# Fitting an antibody to a putative pterin-4-alpha-carbinolamine dehydratase

This site asks an antibody to cover a surface where charged groups, exposed backbone and hydrophobic side chains lie close together. Burying nonpolar surface is generally favorable, but a polar group stripped of its water needs a new partner. The target is a putative pterin-4-alpha-carbinolamine dehydratase from an unclassified Limnohabitans, and the binder is an antibody Fv made of VH and VL chains.

Target sequence: MSNDLLSTDQVEDCLKNLHQWTCNFSDLYISKVWRFESYQTAIAMLVKVSELADRQNHHPEITSSYTQVRIKLWTHDAQGLTRKDFELAKAIDQLVEQEFLPTK

Starting design: VH: QVQLVQSGAEVKKPGASVKVSCRASGYTLTNYFISWVRQAPGQGLEWMGWILPNGDTTDYSQKLQGRVTMTTDTSTNTVYMELRTLQSDDTAVYYCARDTLDGDSSYFFYPMGVWGQGTTVTVSS VL: DVVMTQSPLSLPVTLGQPASISCRSSQSLLYSSGKNFLNWFQQGPGQSPRRLIYKASDRSSGVPDRFSGSGSGTDFTLKISRVEAEDVGVYYCMQDFTSRFTFGGGTKVEIK

A model of the two together, with the target as the first chain:
């Protein structure tokens, strides 16, 4: 039952494999922002992210402002970043790519 | 039309700080990322960081992490870049540049489509 | 950080002739949607930089069609089909696949 806190080097390595996620090293969270073509699309993305978070039993902080969605991830019990944060970040990127990007 | 207008040239001594402004017109500041890029005399472009003014999200280059801070003032539609503990090799022209959105898709920001005129910062004793 | 390598460093060209500039990335810039997060910038003498190309091949607004970008993954090319006098300057590639952007070292284009 280890939620091992990632080192700075491990965080940097994990970030290289993600598309445009950034890390706040002072407050120890990762975040990304999307902008969608409509409010309805942004809300639909939120709903899908909520379902994904429930399946992984790991829940982000989500901020919605019209067509923009910000997602912040950290592990509360670890008071920082763990592999769960990066697993969910990767899954969110895949979700957006599969369901919310134009195929052409 | 979209414009980015930067503050005027600065001369600083080593150890001081500089704060360069970038005032946006023709759009609402909070909707677009702003990058800062510098260019030392005779050198290439060096990305310093970006800020998304809505929520003050930032990322900085590893080289400058800890010395640079980017902030916004939405009441004046202005982004600021502050570089601390200046040394002579910080002498450069400093540019701000705004992202654009893809005309066929609103899902991605594409970097640095609109540029400011540049601000010369000279660090000398 | 992602390292961007340009070649050549200096490119003397004849007016009206084609020019080609290469850029290589230390990691793939190909996103799963098939898009590459690679940009080209042009900087004329004494001027601010100008974005020419984004997504490896899409021209920014107002960029003449004599400029074209190509490539995928780690290897990218900027071509000027017929060099004009106003094309003199330094050209930079830049990746925005990661949140920390990185520029190539630049290629100086000069008229012979």
């Amino acid at each position: 039952m280890s939620n091992d806190l990632l080192s700075t080097d491990q965080v940097e390595d994990c970030l290289k494999n993600l598309h445009q996620w950034t890390c706040n090293f002072s407050d120890l969270y990762i975040s990304k922002v999307w902008r969608f073509e409509s409010y309805q699309t942004a809300i639909a993305m939120l709903v899908k992210v909520s379902e994904l978070a429930d399946r992984q039993n790991h829940h982000p902080e989500i901020t919605s402002s019209y067509t923009q969605v910000r997602i912040k991830l950290w592990t509360h019990d670890a008071q920082g970043l763990t592999r769960k944060d990066f697993e969910l970040a990767k899954a969110i990127d895949q979700l957006v790519e599969q369901e919310f990007l134009p195929t052409k | 039309q979209v414009q980015l207008v930067q503050s005027g040239a600065e001369v600083k001594k080593p150890g001081a700080s500089v704060k360069v402004s970038c005032r946006a017109s023709g759009y609402t500041l909070t909707n677009y990322f702003i990058s800062w890029v510098r260019q030392a005399p005779g050198q290439g472009l060096e990305w310093m960081g970006w800020i998304l003014p809505n929520g003050d999200t930032t990322d900085y280059s590893q080289k400058l992490q800890g010395r640079v801070t980017m902030t916004t003032d939405t009441s004046t539609n202005t982004v600021y870049m502050e570089l601390r503990t200046l040394q002579s090799d910080d002498t450069a022209v400093y540019y701000c540049a705004r992202d654009t959105l893809d005309g066929d898709s609103s899902y991605f920001f594409y970097p640095m489509g609109v540029w400011g005129q540049g601000t010369t910062v000279t660090v000398s004793s | 950080d992602v390292v961007m390598t340009q070649s050549p460093l200096s490119l003397p060209v004849t007016l009206g002739q084609p020019a080609s500039i290469s850029c290589r990335s230390s990691q793939s810039l190909l996103y799963s949607s098939g898009k590459n997060f690679l940009n080209w910038f042009q900087q004329g003498p004494g001027q601010s930089p100008r974005r020419l190309i984004y997504k490896a091949s899409d021209r920014s607004s107002g960029v003449p069609d004599r400029f074209s970008g190509s490539g995928s993954g780690t290897d990218f090319t900027l071509k000027i089909s017929r060099v004009e006098a106003e094309d003199v300057g330094v050209y930079y590639c830049m990746q925005d696949f990661t949140s920390r952007f990185t520029f190539g070292g630049g290629t100086k284009v000069e008229i012979k």

All structures and binding outcomes here are computational predictions, and none has been measured. Residues are numbered sequentially along each chain, without an antibody numbering scheme.

At the start, CDR-H2 lies against the target's strands, CDR-H3 reaches from target Arg35 to the region around target Phe100, and the VL loops gather near target His19 and Gln20. Each mutant is made from the best design so far, called the template, and compared with it.

## 1. VH Tyr107 to Phe

Changing VH Tyr107 to Phe weakens predicted binding. In the template, this CDR-H3 ring rests against target Phe36, Phe100, Leu101 and Pro102, while its hydroxyl hydrogen-bonds to the Phe100 backbone. The mutant cannot be placed reliably on the target. Since Phe lacks only the hydroxyl, that bond probably helps anchor the ring.

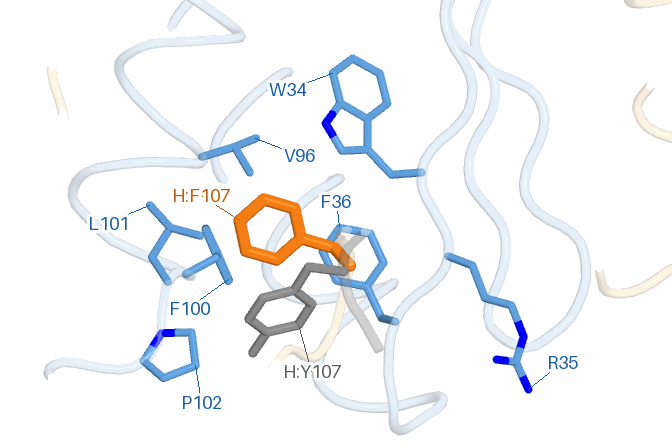
VH Tyr107 to Phe, with the old side chain in gray, the new one in orange and target residues, including Phe36, Phe100 and Pro102, in blue. In every panel, a dashed line is a polar contact in that particular model; the discussion ignores those that don't recur across predictions.

## 2. VH Phe108 to Tyr

With VH Phe108 changed to Tyr, the modelled interaction gets weaker. The original CDR-H3 ring touches target His19 and Leu101, and the mutant has no dependable pose. An added hydroxyl may crowd this spot or be buried without a partner, so the template keeps Phe.

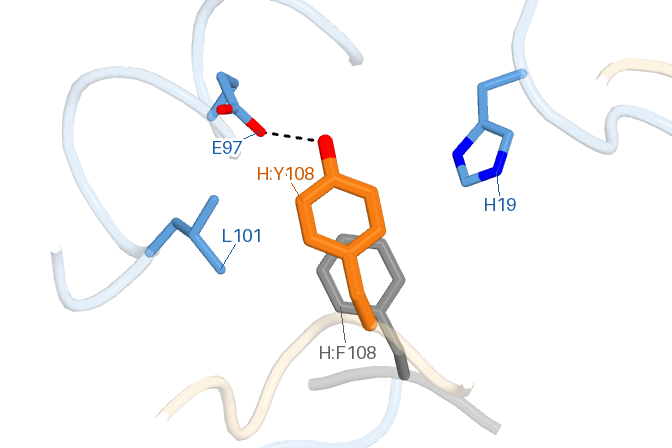
VH Phe108 to Tyr, beside target His19, Glu97 and Leu101.

## 3. VH Leu52 to Phe

Predicted binding is stronger after the edit of VH Leu52 to Phe. Leucine at this CDR-H2 position touches target Val33, whereas Phe reaches Gln68 as well, suggesting that a broad ring covers the strand surface better. Elsewhere, VH Asp104 gains a salt bridge to target Lys104, which may contribute. This mutant becomes the template.

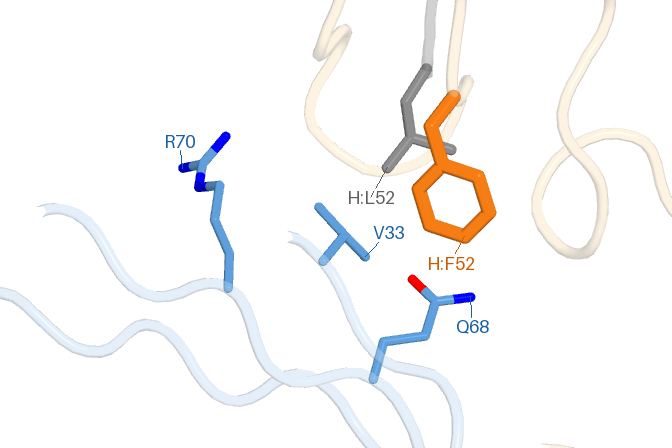
VH Leu52 to Phe, with target Val33, Gln68 and Arg70.

## 4. VH Asp59 to Tyr, VL Phe97 to Val, VL Ser99 to Lys

Together, these edits make predicted binding far weaker. In the template, VH Asp59 hydrogen-bonds to target Thr22. In CDR-L3, the backbone of VL Phe97 bonds to target His19 and Gln20, and VL Ser99 bonds to the backbone of target Trp21. No reliable pose emerges for the mutant. Bulky Tyr and Lys could disrupt this close polar network, but no single edit can be blamed.

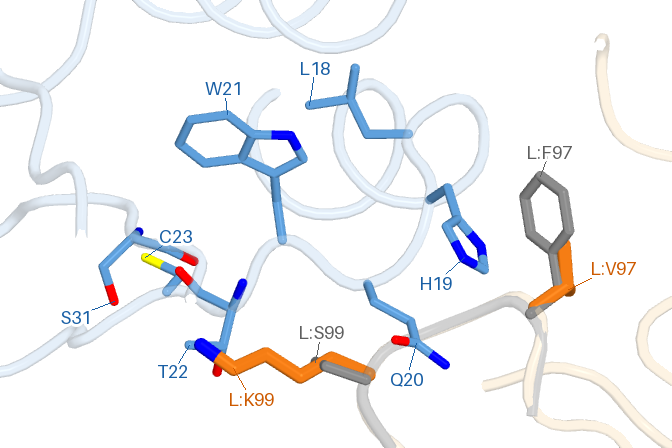
VL Ser99 to Lys and Phe97 to Val, laid onto the template's pose near target His19, Gln20, Trp21 and Thr22.

## 5. VH Tyr107 to Asp

The modelled interaction gets much weaker when VH Tyr107 becomes Asp, and the mutant's placement is uncertain. Asp is probably too short to replace either the ring's contacts or its hydrogen bond to target Phe100. It also brings a charge into a largely hydrophobic patch, where shedding water would be costly.

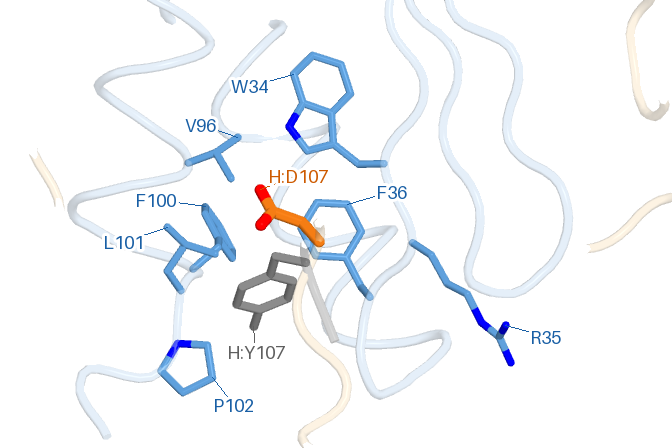
VH Tyr107 to Asp, among target Phe36, Phe100, Leu101 and Pro102.

## 6. VH Tyr107 to Lys, VL Tyr31 to Asp, VL Ser32 to Asp

This combination greatly weakens predicted binding and leaves no trustworthy pose. It removes both the VH Tyr107 ring and the VL Tyr31 ring, which lies against target His19 and Glu97. VL Ser32 only grazes Glu97, but new acids in this part of CDR-L1 could repel it. These possible costs cannot be separated here.

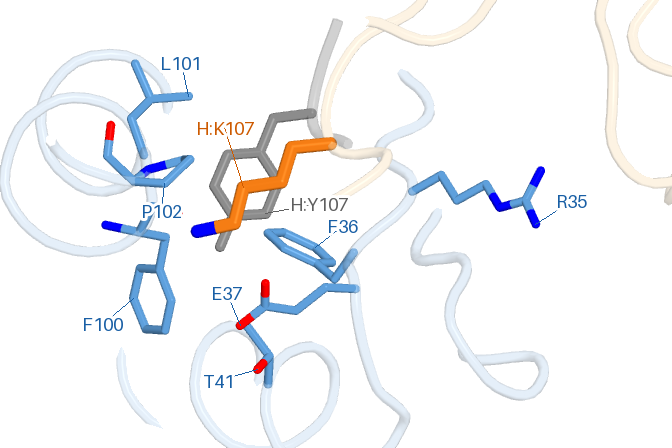
VH Tyr107 to Lys, laid onto the template's pose near target Phe36, Phe100 and Leu101.

## 7. VL Phe37 to Leu

Editing VL Phe37 to Leu gives weaker predicted binding. Both side chains reach target His19 from CDR-L1, though Leu offers it no flat aromatic face. Farther away, VH Asp104 loses its salt bridge and VH Tyr107 loses contact with target Pro102, hinting at a wider shift in fit.

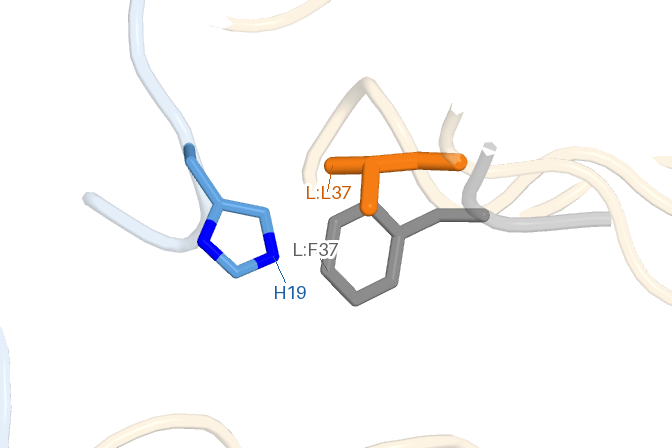
VL Phe37 to Leu, next to target His19.

## 8. VH Leu101 to Asp

Changing VH Leu101 to Asp strengthens the modelled interaction. The CDR-H3 leucine merely rests against target Arg35, while Asp forms a salt bridge with it. Matching the arginine's positive charge is the likely benefit, and the gain comes despite the loss of the bridge between VH Asp104 and target Lys104. The template now carries VH Phe52 and Asp101.

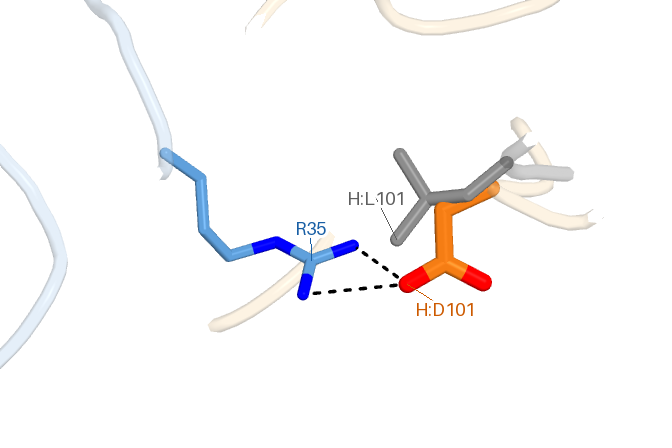
VH Leu101 to Asp, beside target Arg35.

## 9. VL Tyr31 to Lys

Predicted binding is far weaker with VL Tyr31 changed to Lys. The tyrosine lies against target His19, and without it the antibody has no convincing placement. A flexible, charged chain apparently cannot stand in for the ring. This also makes the loss of VL Tyr31 a plausible contributor in mutant 6.

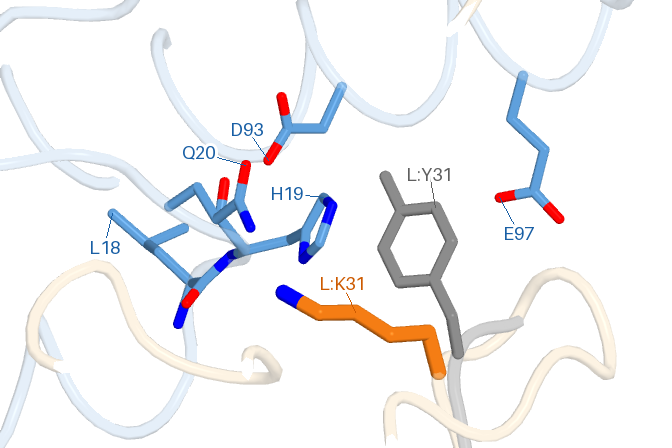
VL Tyr31 to Lys, laid onto the template's pose near target His19, Asp93 and Glu97.

## 10. VH Asn31 to Gly

The edit of VH Asn31 to Gly leaves predicted binding about the same. This CDR-H1 position keeps its backbone hydrogen bond to target Arg35 but loses its side-chain bond to target Gln68, and the VH Thr30 backbone also lets go of Gln68. Those bonds seem to add little, perhaps because water replaces them easily. The template is retained.

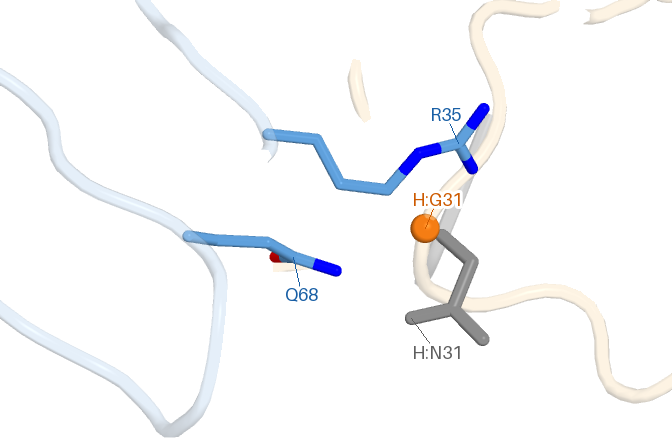
VH Asn31 to Gly, with target Arg35 and Gln68.

## 11. VH Asp59 to Gln

When VH Asp59 becomes Gln, the modelled interaction gets weaker. Asp sits against target Thr22 and hydrogen-bonds to it, whereas Gln makes only glancing contact. The shorter carboxylate probably suits the distance between CDR-H2 and this threonine.

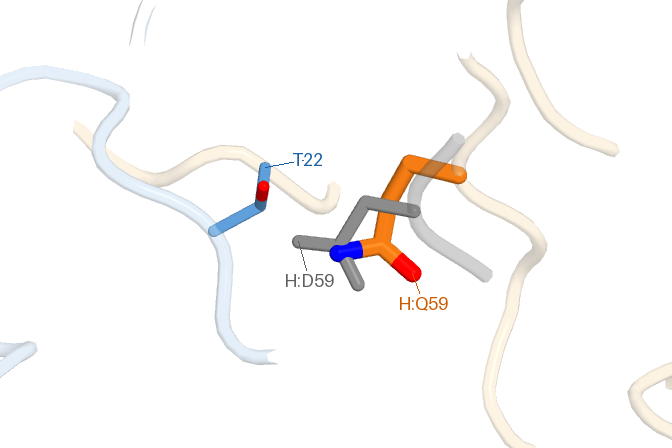
VH Asp59 to Gln, next to target Thr22.

## 12. VH Asp101 to Glu, VH Ser105 to Arg, VL Ser99 to Glu

Predicted binding is much weaker for this mutant, whose pose is unresolved. Glu keeps the charge of VH Asp101 but may misalign the bridge to target Arg35. VH Ser105 only brushes target Pro102, and Arg adds considerable bulk there. At VL Ser99, Glu removes the small hydroxyl that bonds to the target Trp21 backbone. Mutant 4 also enlarges this serine, which is suggestive, but neither mutant isolates it.

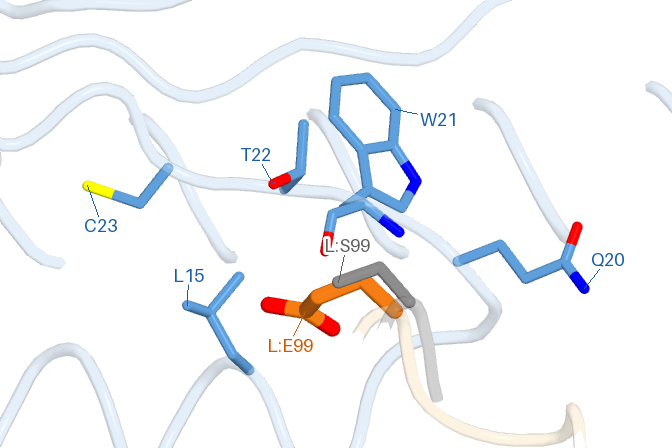
VL Ser99 to Glu, laid onto the template's pose near target Gln20, Trp21 and Thr22.

## 13. VH Asn31 to Asp, VH Asp104 to Glu, VH Ser105 to Pro

The modelled interaction is essentially unchanged by these edits. VH Asp31 keeps a hydrogen bond to target Gln68 but loses the backbone bond to target Arg35. Neither acid at VH position 104 has a steady partner, and VH Pro105 trades a faint touch on target Pro102 for contact with Glu37. These positions may be tolerant, or small effects may cancel. The edits are not carried forward.

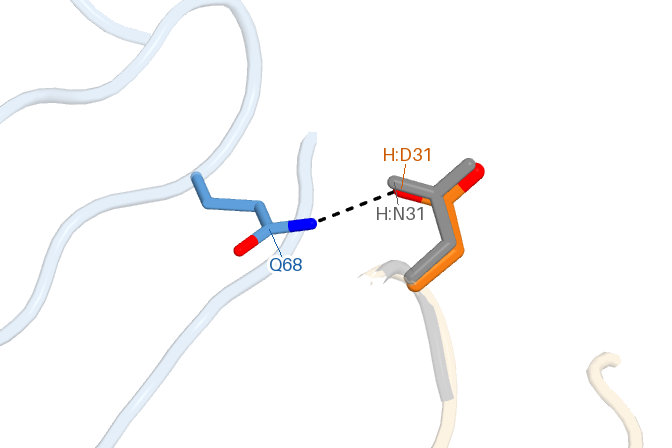
VH Asn31 to Asp, beside target Gln68.

## 14. VH Thr30 to Asn

Changing VH Thr30 to Asn makes no clear difference to predicted binding. This CDR-H1 residue bonds to target Gln68 through its backbone before and after, which probably explains the tolerance. VH Tyr107 loses its packing against target Phe100 without evident cost. The template keeps Thr.

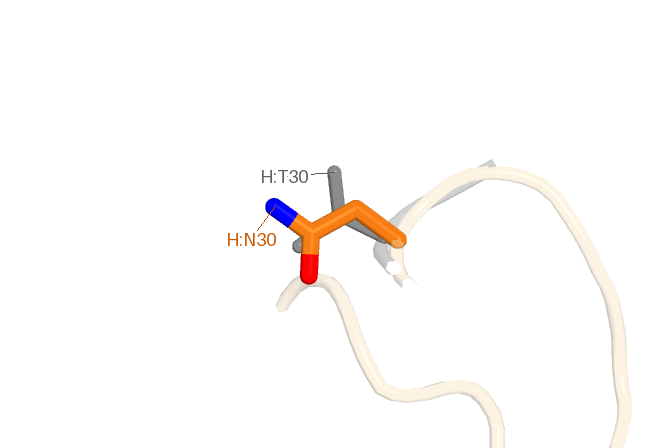
VH Thr30 to Asn, with no target residue close enough to be drawn.

## 15. VL Phe37 to His

The modelled interaction weakens on changing VL Phe37 to His. Contact with target His19 persists, so the contacts alone do not explain the result. Since Leu also falls short, the position may prefer Phe's combination of size, flatness and hydrophobicity.

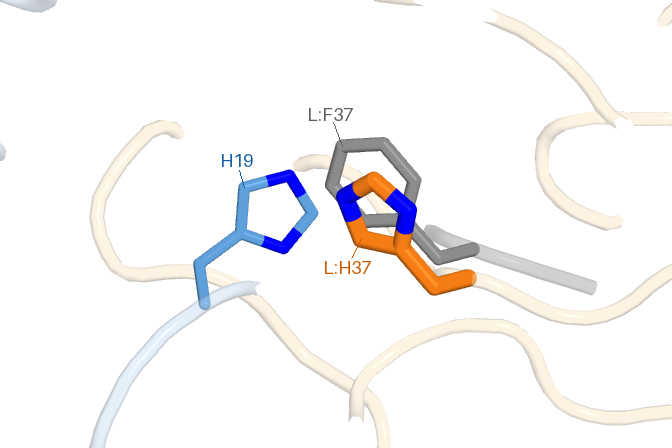
VL Phe37 to His, next to target His19.

## 16. VH Gly55 to Pro, VH Phe108 to Leu, VH Phe109 to Ile

These edits yield weaker predicted binding. In CDR-H2, VH Pro55 gains packing and a backbone hydrogen bond with target Arg70, although VH Asn54 loses its bond to target Gln68. In CDR-H3, VH Leu108 gives up target His19 and only skims Leu101. VH Ile109 scarcely reaches target Arg35, where Phe covers both Trp34 and Arg35. Losing the rings plausibly outweighs any gain from Pro, though the effects are entangled.

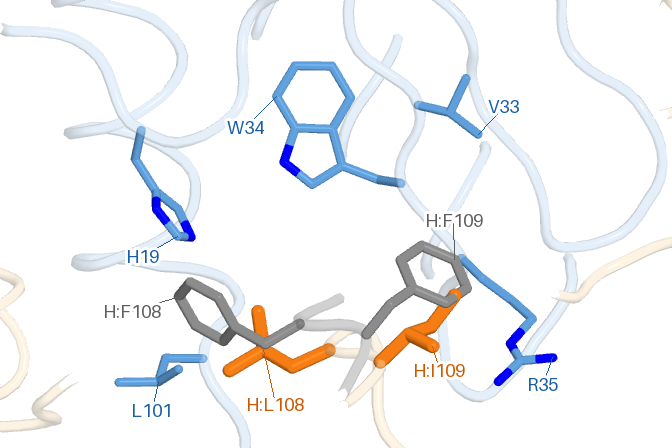
VH Phe109 to Ile and Phe108 to Leu, with target His19, Trp34, Arg35 and Leu101.

## 17. VH Phe33 to Arg, VH Gly55 to Phe, VH Gly103 to Glu

These edits yield far stronger predicted binding, and all are kept. Where VH Gly55 hardly meets target Arg70, Phe spreads across target Val33, Thr63, Ser65, Gln68, Val69 and Arg70, and its backbone bonds to Arg70. In CDR-H1, VH Arg33 hydrogen-bonds to target Gln20, where Phe has no steady contact. VH Glu103, at a previously unengaged position, just grazes target Lys104.

Elsewhere, VL Phe97 gains packing against target His19 and VL Ser99 bonds to target Thr22. Target Gln68 loses its hydrogen bonds with VH Asn31 and Asn54 and its contact with VH Phe52. Covering the strands and reaching Gln20 are both plausible sources of the gain, but neither is tested alone.

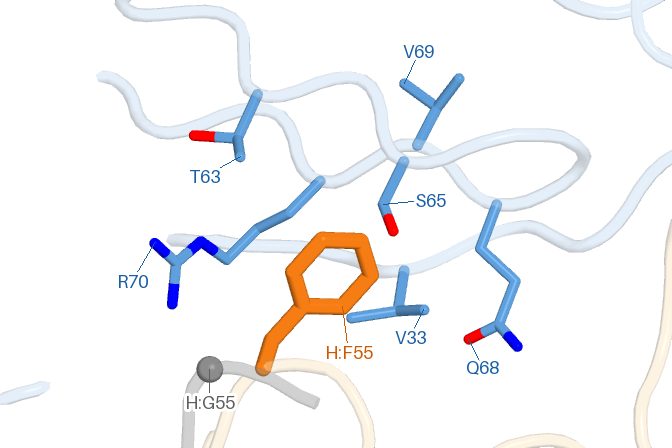
VH Gly55 to Phe, with target Val33, Thr63, Ser65, Gln68, Val69 and Arg70.

## The final design

Mutant 17 is the best design overall, with a confidently modelled interface and far stronger predicted binding than the start. Its edits all lie in VH: Phe33 to Arg, Leu52 to Phe, Gly55 to Phe, Leu101 to Asp and Gly103 to Glu.

Final sequence: VH: QVQLVQSGAEVKKPGASVKVSCRASGYTLTNYRISWVRQAPGQGLEWMGWIFPNFDTTDYSQKLQGRVTMTTDTSTNTVYMELRTLQSDDTAVYYCARDTDDEDSSYFFYPMGVWGQGTTVTVSS VL: DVVMTQSPLSLPVTLGQPASISCRSSQSLLYSSGKNFLNWFQQGPGQSPRRLIYKASDRSSGVPDRFSGSGSGTDFTLKISRVEAEDVGVYYCMQDFTSRFTFGGGTKVEIK

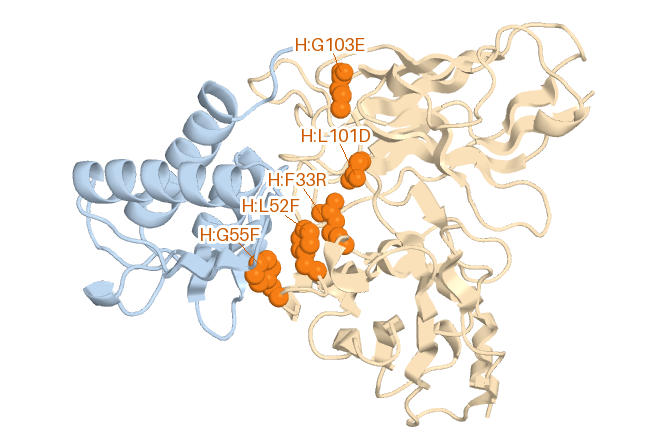
The final complex, with the target in pale blue, the binder in pale orange and the side chains that differ from the start as orange spheres.

## What this target wants from a binder

The predictions favor aromatic side chains across much of this site. VH Tyr107 supplies a ring for the patch around target Phe36 and Phe100, plus a hydroxyl for the backbone there. VL Tyr31, VL Phe37 and VH Phe108 surround target His19. On the strands, Phe is favored at VH position 52, while support for VH Phe55 and Phe109 comes only from combined edits.

The favored polar groups match their partners in charge or reach: VH Asp101 for target Arg35, and VH Asp59 for target Thr22. With less certainty, the models also favor small VL Ser99 beside the target Trp21 backbone and long VH Arg33 reaching target Gln20. VH positions 30 and 31 appear more forgiving.

The predictions argue against replacing the contacting rings with charged or smaller side chains, and against lengthening the residues near target Thr22. Even conservative swaps deserve care, since removing the hydroxyl from VH Tyr107 and adding one to neighboring VH Phe108 each weaken predicted binding.